# Substitutions in a nanobody against Chlamydiota RuvC

The target, crossover junction endodeoxyribonuclease RuvC from Chlamydiota: MYKKPSLVILGIDPGTKKSGYGIIKVEHPRLEPLDFGVITPPFHTDSNHCYLVLFNSFEKLLKAYKPDAVSIETQFVDKNVKSAFKVAMARSMAIITAARQNIPVFEYAPKKAKLAVVGNGSASKNQVQKMVQLILKLSSIPEPEDASDALALAICHANTLHFNVKHKSHV

The starting nanobody (VHH): QLQLVESGGGLVQAGGSMRLSCAASGFSDIRGMGWHRQAPGKQRELVAKIGRGGTYYDDSVKGRFTISRDNTKNTVYLQMNSLKVEDTAVYYCAALVKEGGGLYDYWGQGTQVTVSS

In silico complex, binder last:
């Protein structure tokens, strides 16, 4: 009998001060964390160098783990356009690095990621952190919050793939 | 001084076993360590990686290779069983390290593994 293939998913919660990352290995129904953390460009770094730190760091993550997919939070624009552009630049560093390595990028709204992890699209950040810990069987709540959000995005994509596999006609 | 030192390579008969070691010194925040290989005329490829959460293996080595880590010595091992001629390559240790807020990779010099039929 054929074993289910193992897949690696990189979740990214982009930001200029902190960008969360989370890497999971998927062997349904089992999800294993491979790594998680944050990229924190130095506070005295100008914006262009900050983006370079993010670019280089995402490139290192992609080369280190060779993920099959990147799961990233959907860009949302509200009244603070200046802030939204900074986040969009940070987000673009992840998208560009993934594209350079021919790794597909999938986008998820925060509400969908919360729904996938907690079962409630309005879940608090604490609820998300606790559920990420339980789903991935981590010994402690993943810190910081940005890393937990990135893991949630990876879990969301894993669940989306699992659903699609169960409903596809196999050939 | 920041260093990755590989050891354990050499010549082995097909079907045989070999264990590679990679000792890391001078690093403050290692996120993960692993092995890449480069066969003659081919691009370097990821073989196995071990991070804080678990392990990853390329499909070509699953079931035959095992990566493990001794955190007390900052050393990673690659146990290679059921070796095939196509496993012949230079094997490089790599470490993913967090420094100054960013992520960086460091590489060893490589160790030759030759599998003869």
């Amino acid at each position: 009998m054929y074993k289910k293939p193992s897949l690696v998913i990189l979740g990214i919660d982009p930001g200029t001060k902190k960008s969360g990352y989370g890497i999971i290995k998927v062997e349904h129904p089992r999800l294993e964390p491979l790594d998680f953390g944050v990229i924190t460009p130095p506070f005295h770094t100008d914006s262009n160098h900050c983006y370079l730190v993010l670019f280089n760091s995402f490139e290192k993550l992609l080369k280190a783990y060779k993920p099959d997919a990147v799961s990233i939070e959907t860009q949302f624009v509200d009244k603070n356009v200046k802030s939204a552009f900074k986040v969009a630049m940070a987000r673009s560093m992840a998208i560009i690095t993934a594209a350079r390595q021919n790794i597909p990028v999938f986008e998820y709204a925060p509400k969908k990621a919360k729904l996938a992890v907690v079962g409630n699209g309005s879940a608090s950040k604490n609820q998300v952190q606790k559920m990420v810990q339980l789903i991935l069987k981590l010994s402690s709540i993943p810190e910081p919050e940005d890393a937990s959000d990135a893991l949630a995005l990876a879990i969301c994509h894993a669940n989306t793939l699992h659903f699609n596999v169960k409903h596809k006609s196999h050939v | 001084q920041l260093q990755l030192v590989e050891s354990g390579g050499g010549l082995v008969q097909a079907g045989g076993s070999m264990r590679l070691s990679c000792a890391a010194s001078g690093f403050s925040d290692i996120r993960g360590m692993g092995w890449h290989r480069q066969a003659p005329g081919k691009q370097r490829e990821l073989v196995a990686k071990i991070g804080r959460g678990g392990t990853y293996y390329d499909d070509s080595v699953k079931g035959r290779f095992t990566i493990s880590r001794d955190n007390t010595k900052n050393t990673v091992y690659l146990q290679m069983n059921s070796l095939k001629v196509e496993d012949t390559a230079v094997y490089y240790c790599a470490a993913l390290v967090k420094e100054g807020g960013g992520l960086y990779d460091y590489w060893g010099q490589g160790t030759q593994v030759t599998v003869s039929s």

The site spanned target strands carrying V8, Y21, K25 and P33 to I39, a loop at T40 to P42, and a helical face from V53 to Y65. The binder's CDR2 lay along target P33 and L34, its CDR1 reached target Y21 and D35, and its CDR3 met target V38 to T40 and the helix around K60. Numbering is sequential along each chain and follows no antibody scheme.

All structures and outcomes here were computed, and real binding may differ. Each round altered the best design so far, called the template.

## Round 1: G101W and G102L

The G101W and G102L variant was predicted to bind far more loosely than the starting design, which remained the template. In CDR3, G101 had formed a backbone hydrogen bond with target T40, while G102 grazed target I39, V53 and S57. The variant could not be placed reliably. Two bulky side chains may have crowded this turn or restricted its backbone.

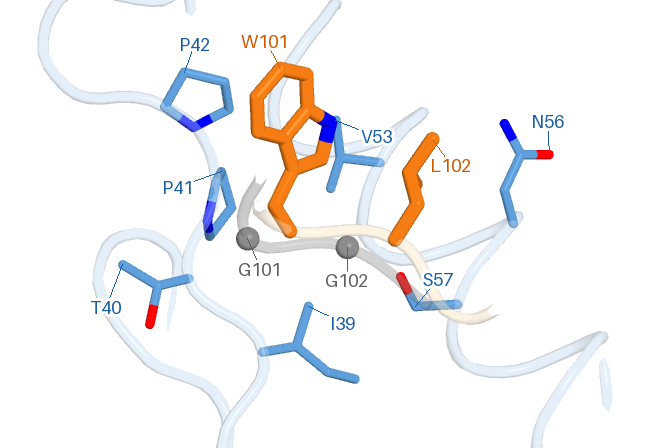
G101W and G102L near target I39, T40, V53 and S57, with old side chains in gray, new ones in orange and target residues in blue. Here and below, any dashes link polar atoms that lie close in one sampled model; the text counts only contacts that most of the models share.

## Round 2: G53L and Y56L

Carrying G53L and Y56L, the binder was expected to attach far more firmly, and it became the template. In CDR2, G53 had only brushed target P33 and L34. L53 rested against both, reached target F36 and made a backbone hydrogen bond with L34. L56 kept the tyrosine's contact with target V8 and added Y65.

Binder G54 lost its backbone bond to target P33, while binder R31, R52 and L96 gained contacts. Covering more hydrophobic surface plausibly explained the gain, though neither leucine was tested alone.

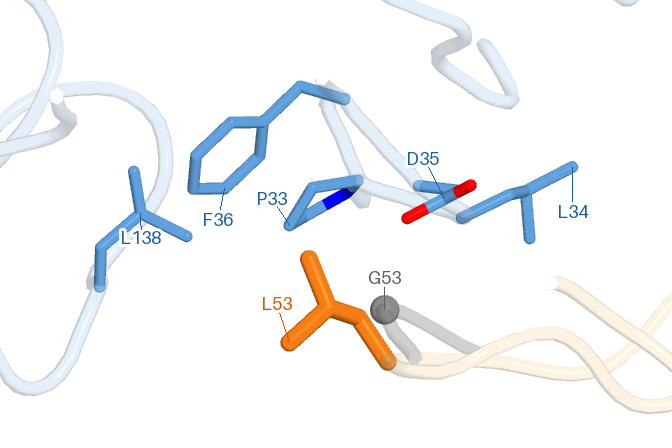
G53L beside target P33, L34 and F36.

## Round 3: G51V and D105R

G51V and D105R made for a much worse predicted binder, and both were discarded. G51 in CDR2 had sat lightly against target L34 and Y65, and D105 in CDR3 had formed a salt bridge with target K60. No dependable pose emerged. Arginine could have repelled the lysine, and branched valine could have been too wide, but this round did not separate them.

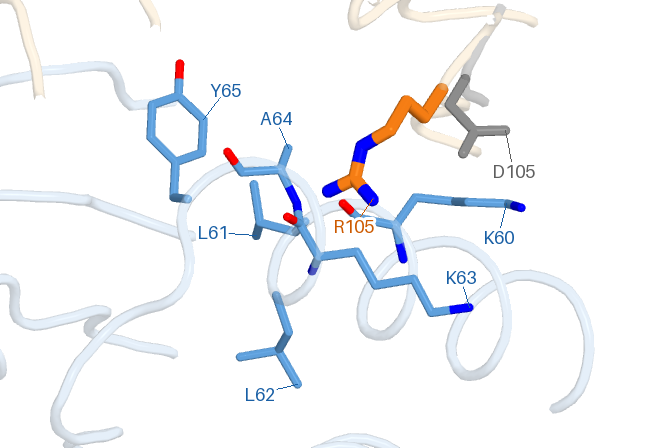
D105R near target K60 and K63, with the variant laid onto the template's pose.

## Round 4: R52V and L103Y

With R52V and L103Y, computed affinity sank far below that of the template, which was retained. R52 in CDR2 had formed a salt bridge with target D35 and hydrogen bonds to the target backbone at L34 and F36. L103 in CDR3 had nestled among target Y21, I39, S57 and L61. The variant's placement was too uncertain to read, although valine could not have supplied arginine's charge or reach.

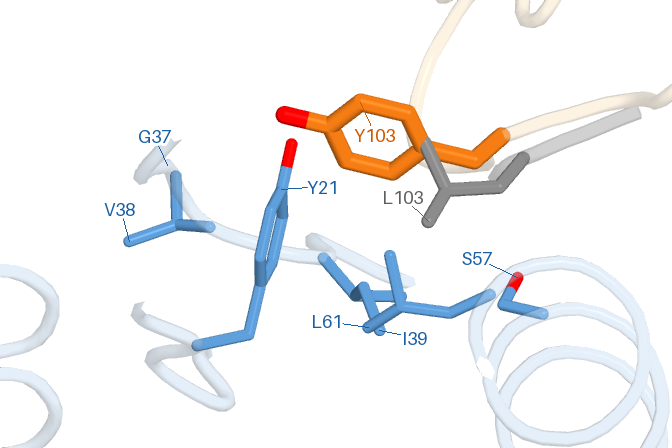
L103Y among target Y21, I39, S57 and L61, with the variant laid onto the template's pose.

## Round 5: R31M and T55D

R31M with T55D was modelled as about on par with the template and was not adopted. In CDR1, methionine gave up arginine's salt bridge to target D35 and hydrogen bonds to target Y21 and F36, leaving only glancing contact. In CDR2, D55 kept the backbone bond to target K25 but brought a like charge near target E32. These apparent setbacks did not explain the level result, which suggested that binder R31 was dispensable.

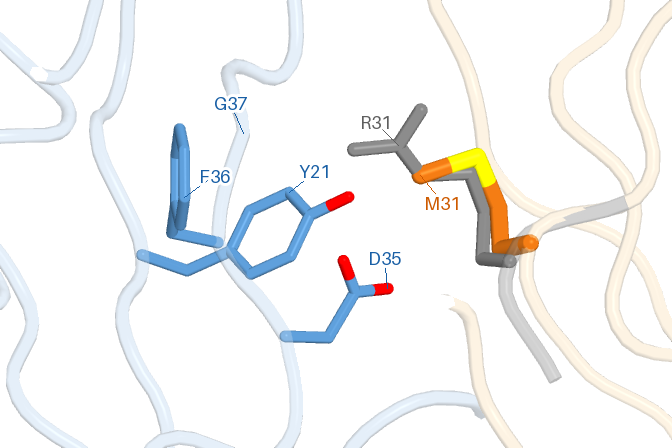
R31M beside target Y21, D35 and F36.

## Round 6: L53N

Carrying L53N, the binder was expected to attach about as firmly as before, so the template kept leucine. Asparagine lost contact with target F36 but preserved the packing against target P33 and L34 and the backbone bond to L34. Those shared contacts may have mattered more than a hydrophobic side chain did.

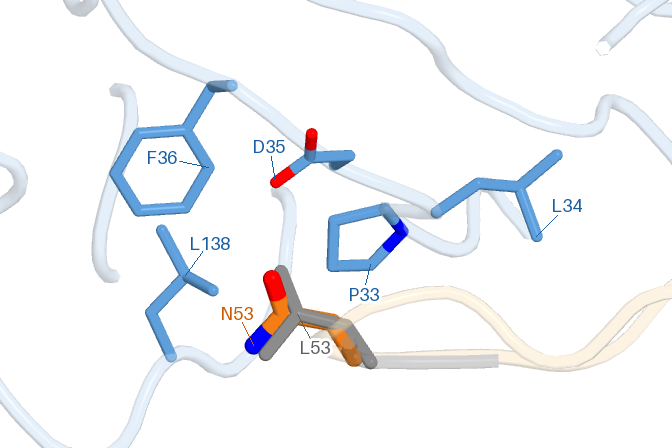
L53N beside target P33, L34 and F36.

## Round 7: R31Y and G101N

R31Y and G101N made for a far worse binder in the prediction and were dropped. Y31 leaned on target Y21 but lost arginine's polar contacts. N101 kept the backbone bond to target T40 and packed against target T40, P41 and P42. Binder R52 lost its backbone bond to target L34.

Similar losses had been tolerated in round 5, so suspicion fell on the aromatic bulk at binder position 31 or the missing glycine at 101.

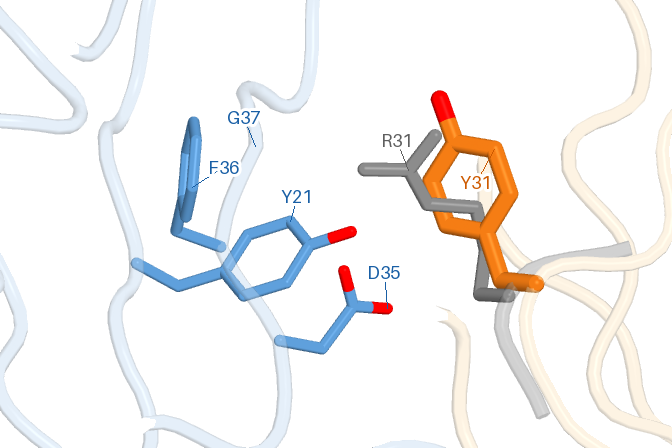
R31Y beside target Y21, D35 and F36.

## Round 8: L103Y

The L103Y variant's predicted affinity stayed roughly level with the template's, and it was not carried forward. Tyrosine kept leucine's contacts with target Y21, I39 and S57, lost L61, and added hydrogen bonds to target Y21 and the V38 backbone. Binder R31 lost its own bond to Y21, perhaps offsetting the gain. This tolerance implicated R52V, alone or in combination, in the round 4 decline.

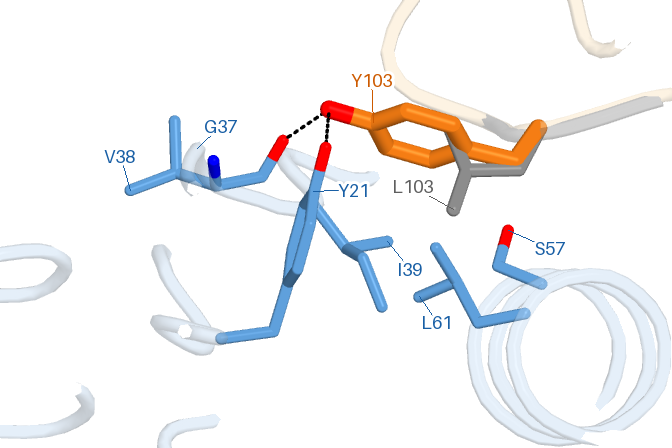
L103Y among target Y21, V38, I39 and S57.

## Round 9: G54M

G54M was predicted to bind much more loosely than the template and was rejected. Glycine had skimmed target E32, P33 and L34. Methionine pressed against E32 and L34, and the pose shifted: binder L53 reached target L138, while binder R31 and framework L46 lost contacts. This CDR2 turn probably needed glycine's small size or backbone freedom.

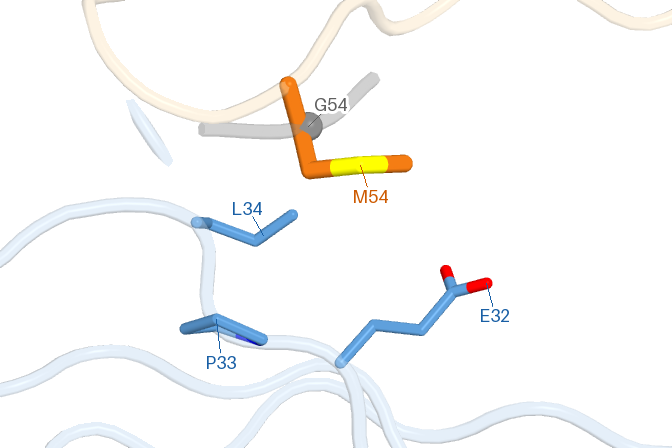
G54M beside target E32, P33 and L34.

## Round 10: L56F and G101L

With L56F and G101L, the binder was expected to attach far less firmly, and the template stood. L56 had packed against target V8 and Y65, and G101 had bonded to target T40, but the variant found no convincing pose. Binder position 56 had housed an aromatic ring at the start, so replacing G101 was the likelier cause.

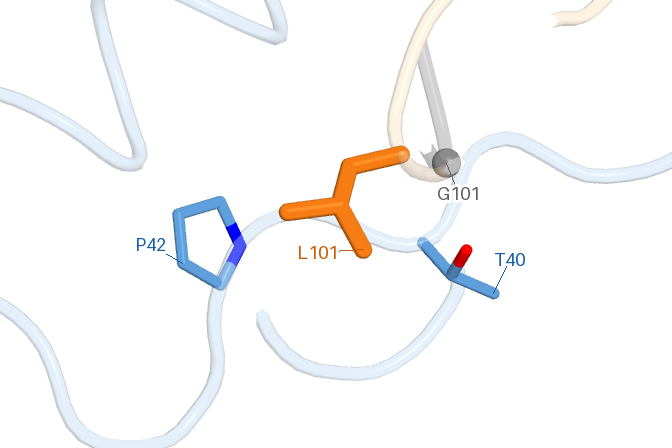
G101L near target T40 and P42.

## Round 11: G32A

G32A made for a better predicted binder and entered the template. Like the glycine before it, this CDR1 alanine only grazed target Y65. Binder R31 lost a backbone bond to Y65, and binder L96 lost contact with target A64, so the contacts did not explain the gain. Alanine may have steadied the loop.

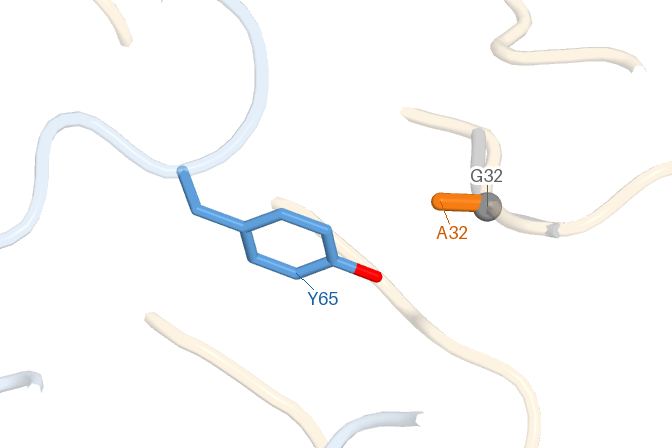
G32A near target Y65.

## Round 12: G51W and L96E

Computed affinity with G51W and L96E fell far below the template's, and neither was kept. Where glycine had made little contact, W51 lay against target L34 and D35. In CDR3, E96 kept leucine's contact with target K60 and added a salt bridge to it, but approached the like charge of target D35.

The pose moved, and binder K49 lost its packing against target A64 and Y65. Tryptophan's bulk, charge repulsion or both could have displaced the binder.

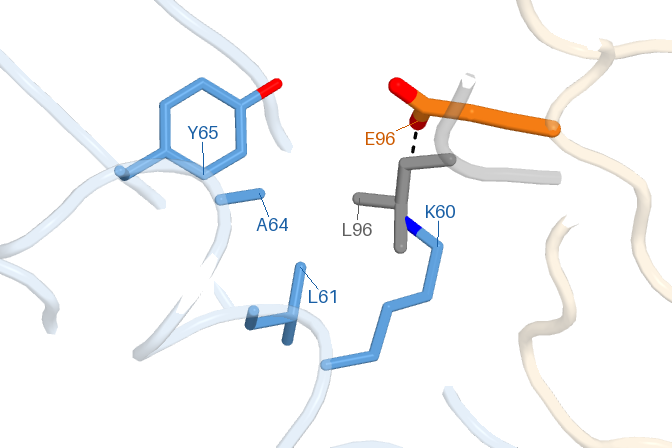
L96E near target K60, L61, A64 and Y65.

## Round 13: K49R and G102T

K49R with G102T was modelled as roughly on par with the template, which stayed unchanged. In CDR2, arginine reproduced lysine's packing against target A64 and Y65 and its hydrogen bond to the A64 backbone. T102 turned glycine's light touch on target V53 into packing, while binder L103 lost contact with target Y21. Binder position 102 apparently had room for a modest side chain.

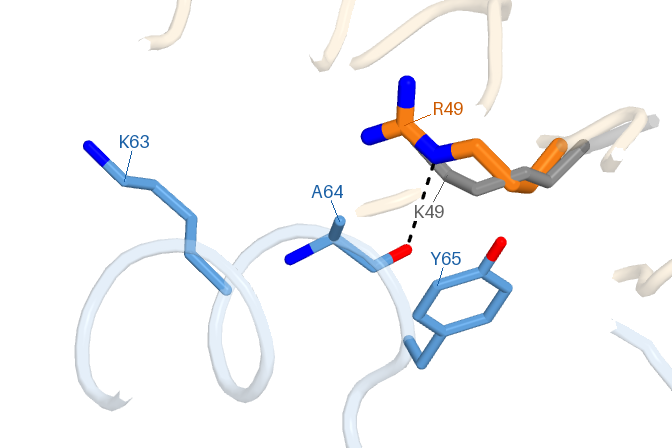
K49R beside target K63, A64 and Y65.

## Round 14: D105R

Carrying D105R alone, the binder was expected to attach far less firmly, so aspartate stayed. It had formed a salt bridge with target K60, and the arginine variant could not be positioned with confidence. A positive charge facing target K60 and K63 probably turned attraction into repulsion. This could have accounted for round 3, leaving the effect of G51V unknown.

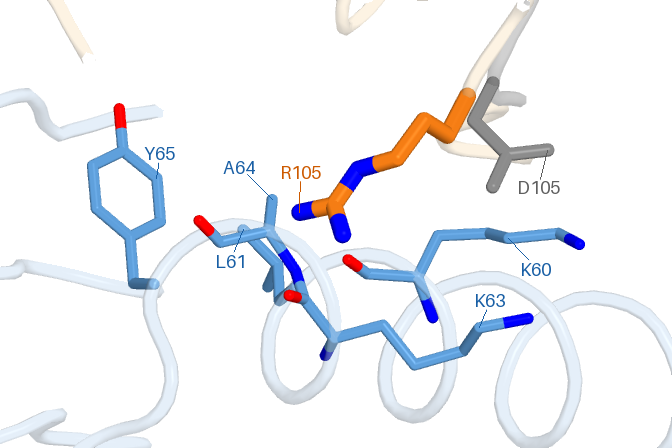
D105R near target K60 and K63, with the variant laid onto the template's pose.

## Round 15: G51A and Y104D

G51A and Y104D made for a better predicted binder, and both were kept. Alanine packed against target L34 and Y65, which glycine had scarcely reached. In CDR3, D104 replaced tyrosine's marginal contact with target K60 with a salt bridge. Filling a small gap and matching the helix's positive charge were both plausible contributions, but neither was isolated.

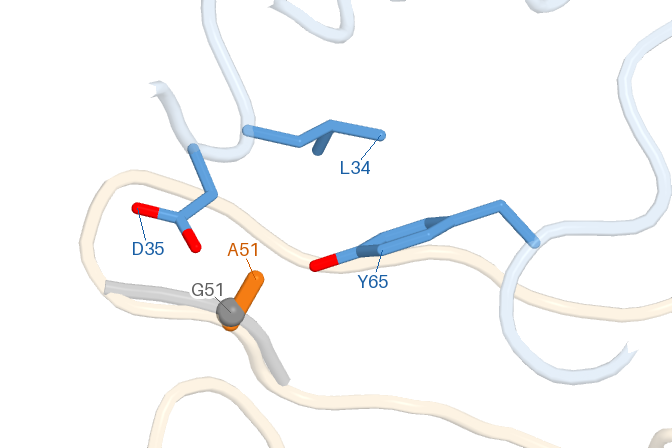
G51A beside target L34, D35 and Y65.

## The final design: G32A, G51A, G53L, Y56L and Y104D

The best design overall: QLQLVESGGGLVQAGGSMRLSCAASGFSDIRAMGWHRQAPGKQRELVAKIARLGTLYDDSVKGRFTISRDNTKNTVYLQMNSLKVEDTAVYYCAALVKEGGGLDDYWGQGTQVTVSS

It was predicted to bind far better than the starting nanobody, and its interface was modelled with confidence.

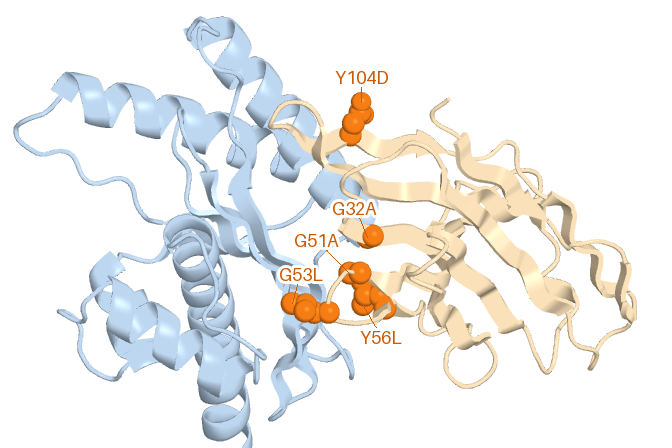
The whole final complex, with the target in pale blue, the binder in pale orange and side chains that differ from the start as orange spheres.

## What this target wants from a binder

The predictions favored acidic CDR3 residues facing the target's helical lysines. In the final design, binder D104 and D105 both paired with target K60, and D105 also reached K63. Binder position 103 suited leucine or tyrosine against target Y21, I39 and S57.

Along target P33 to F36, they favored a close-fitting CDR2, with alanine at 51, arginine at 52 opposite target D35, leucine or asparagine at 53 with a backbone bond to target L34, and glycine at 54. Elsewhere in the binder, leucine suited 56, either lysine or arginine served at 49, and alanine improved on glycine at 32.

The clearest substitutions to avoid were D105R and G54M, each predicted to be very damaging alone. Replacing binder G101 accompanied a large decline every time, though always alongside another substitution, and R52V and the G51W and L96E pair were also suspect. Added contacts did not pay off when the binder shifted from its pose.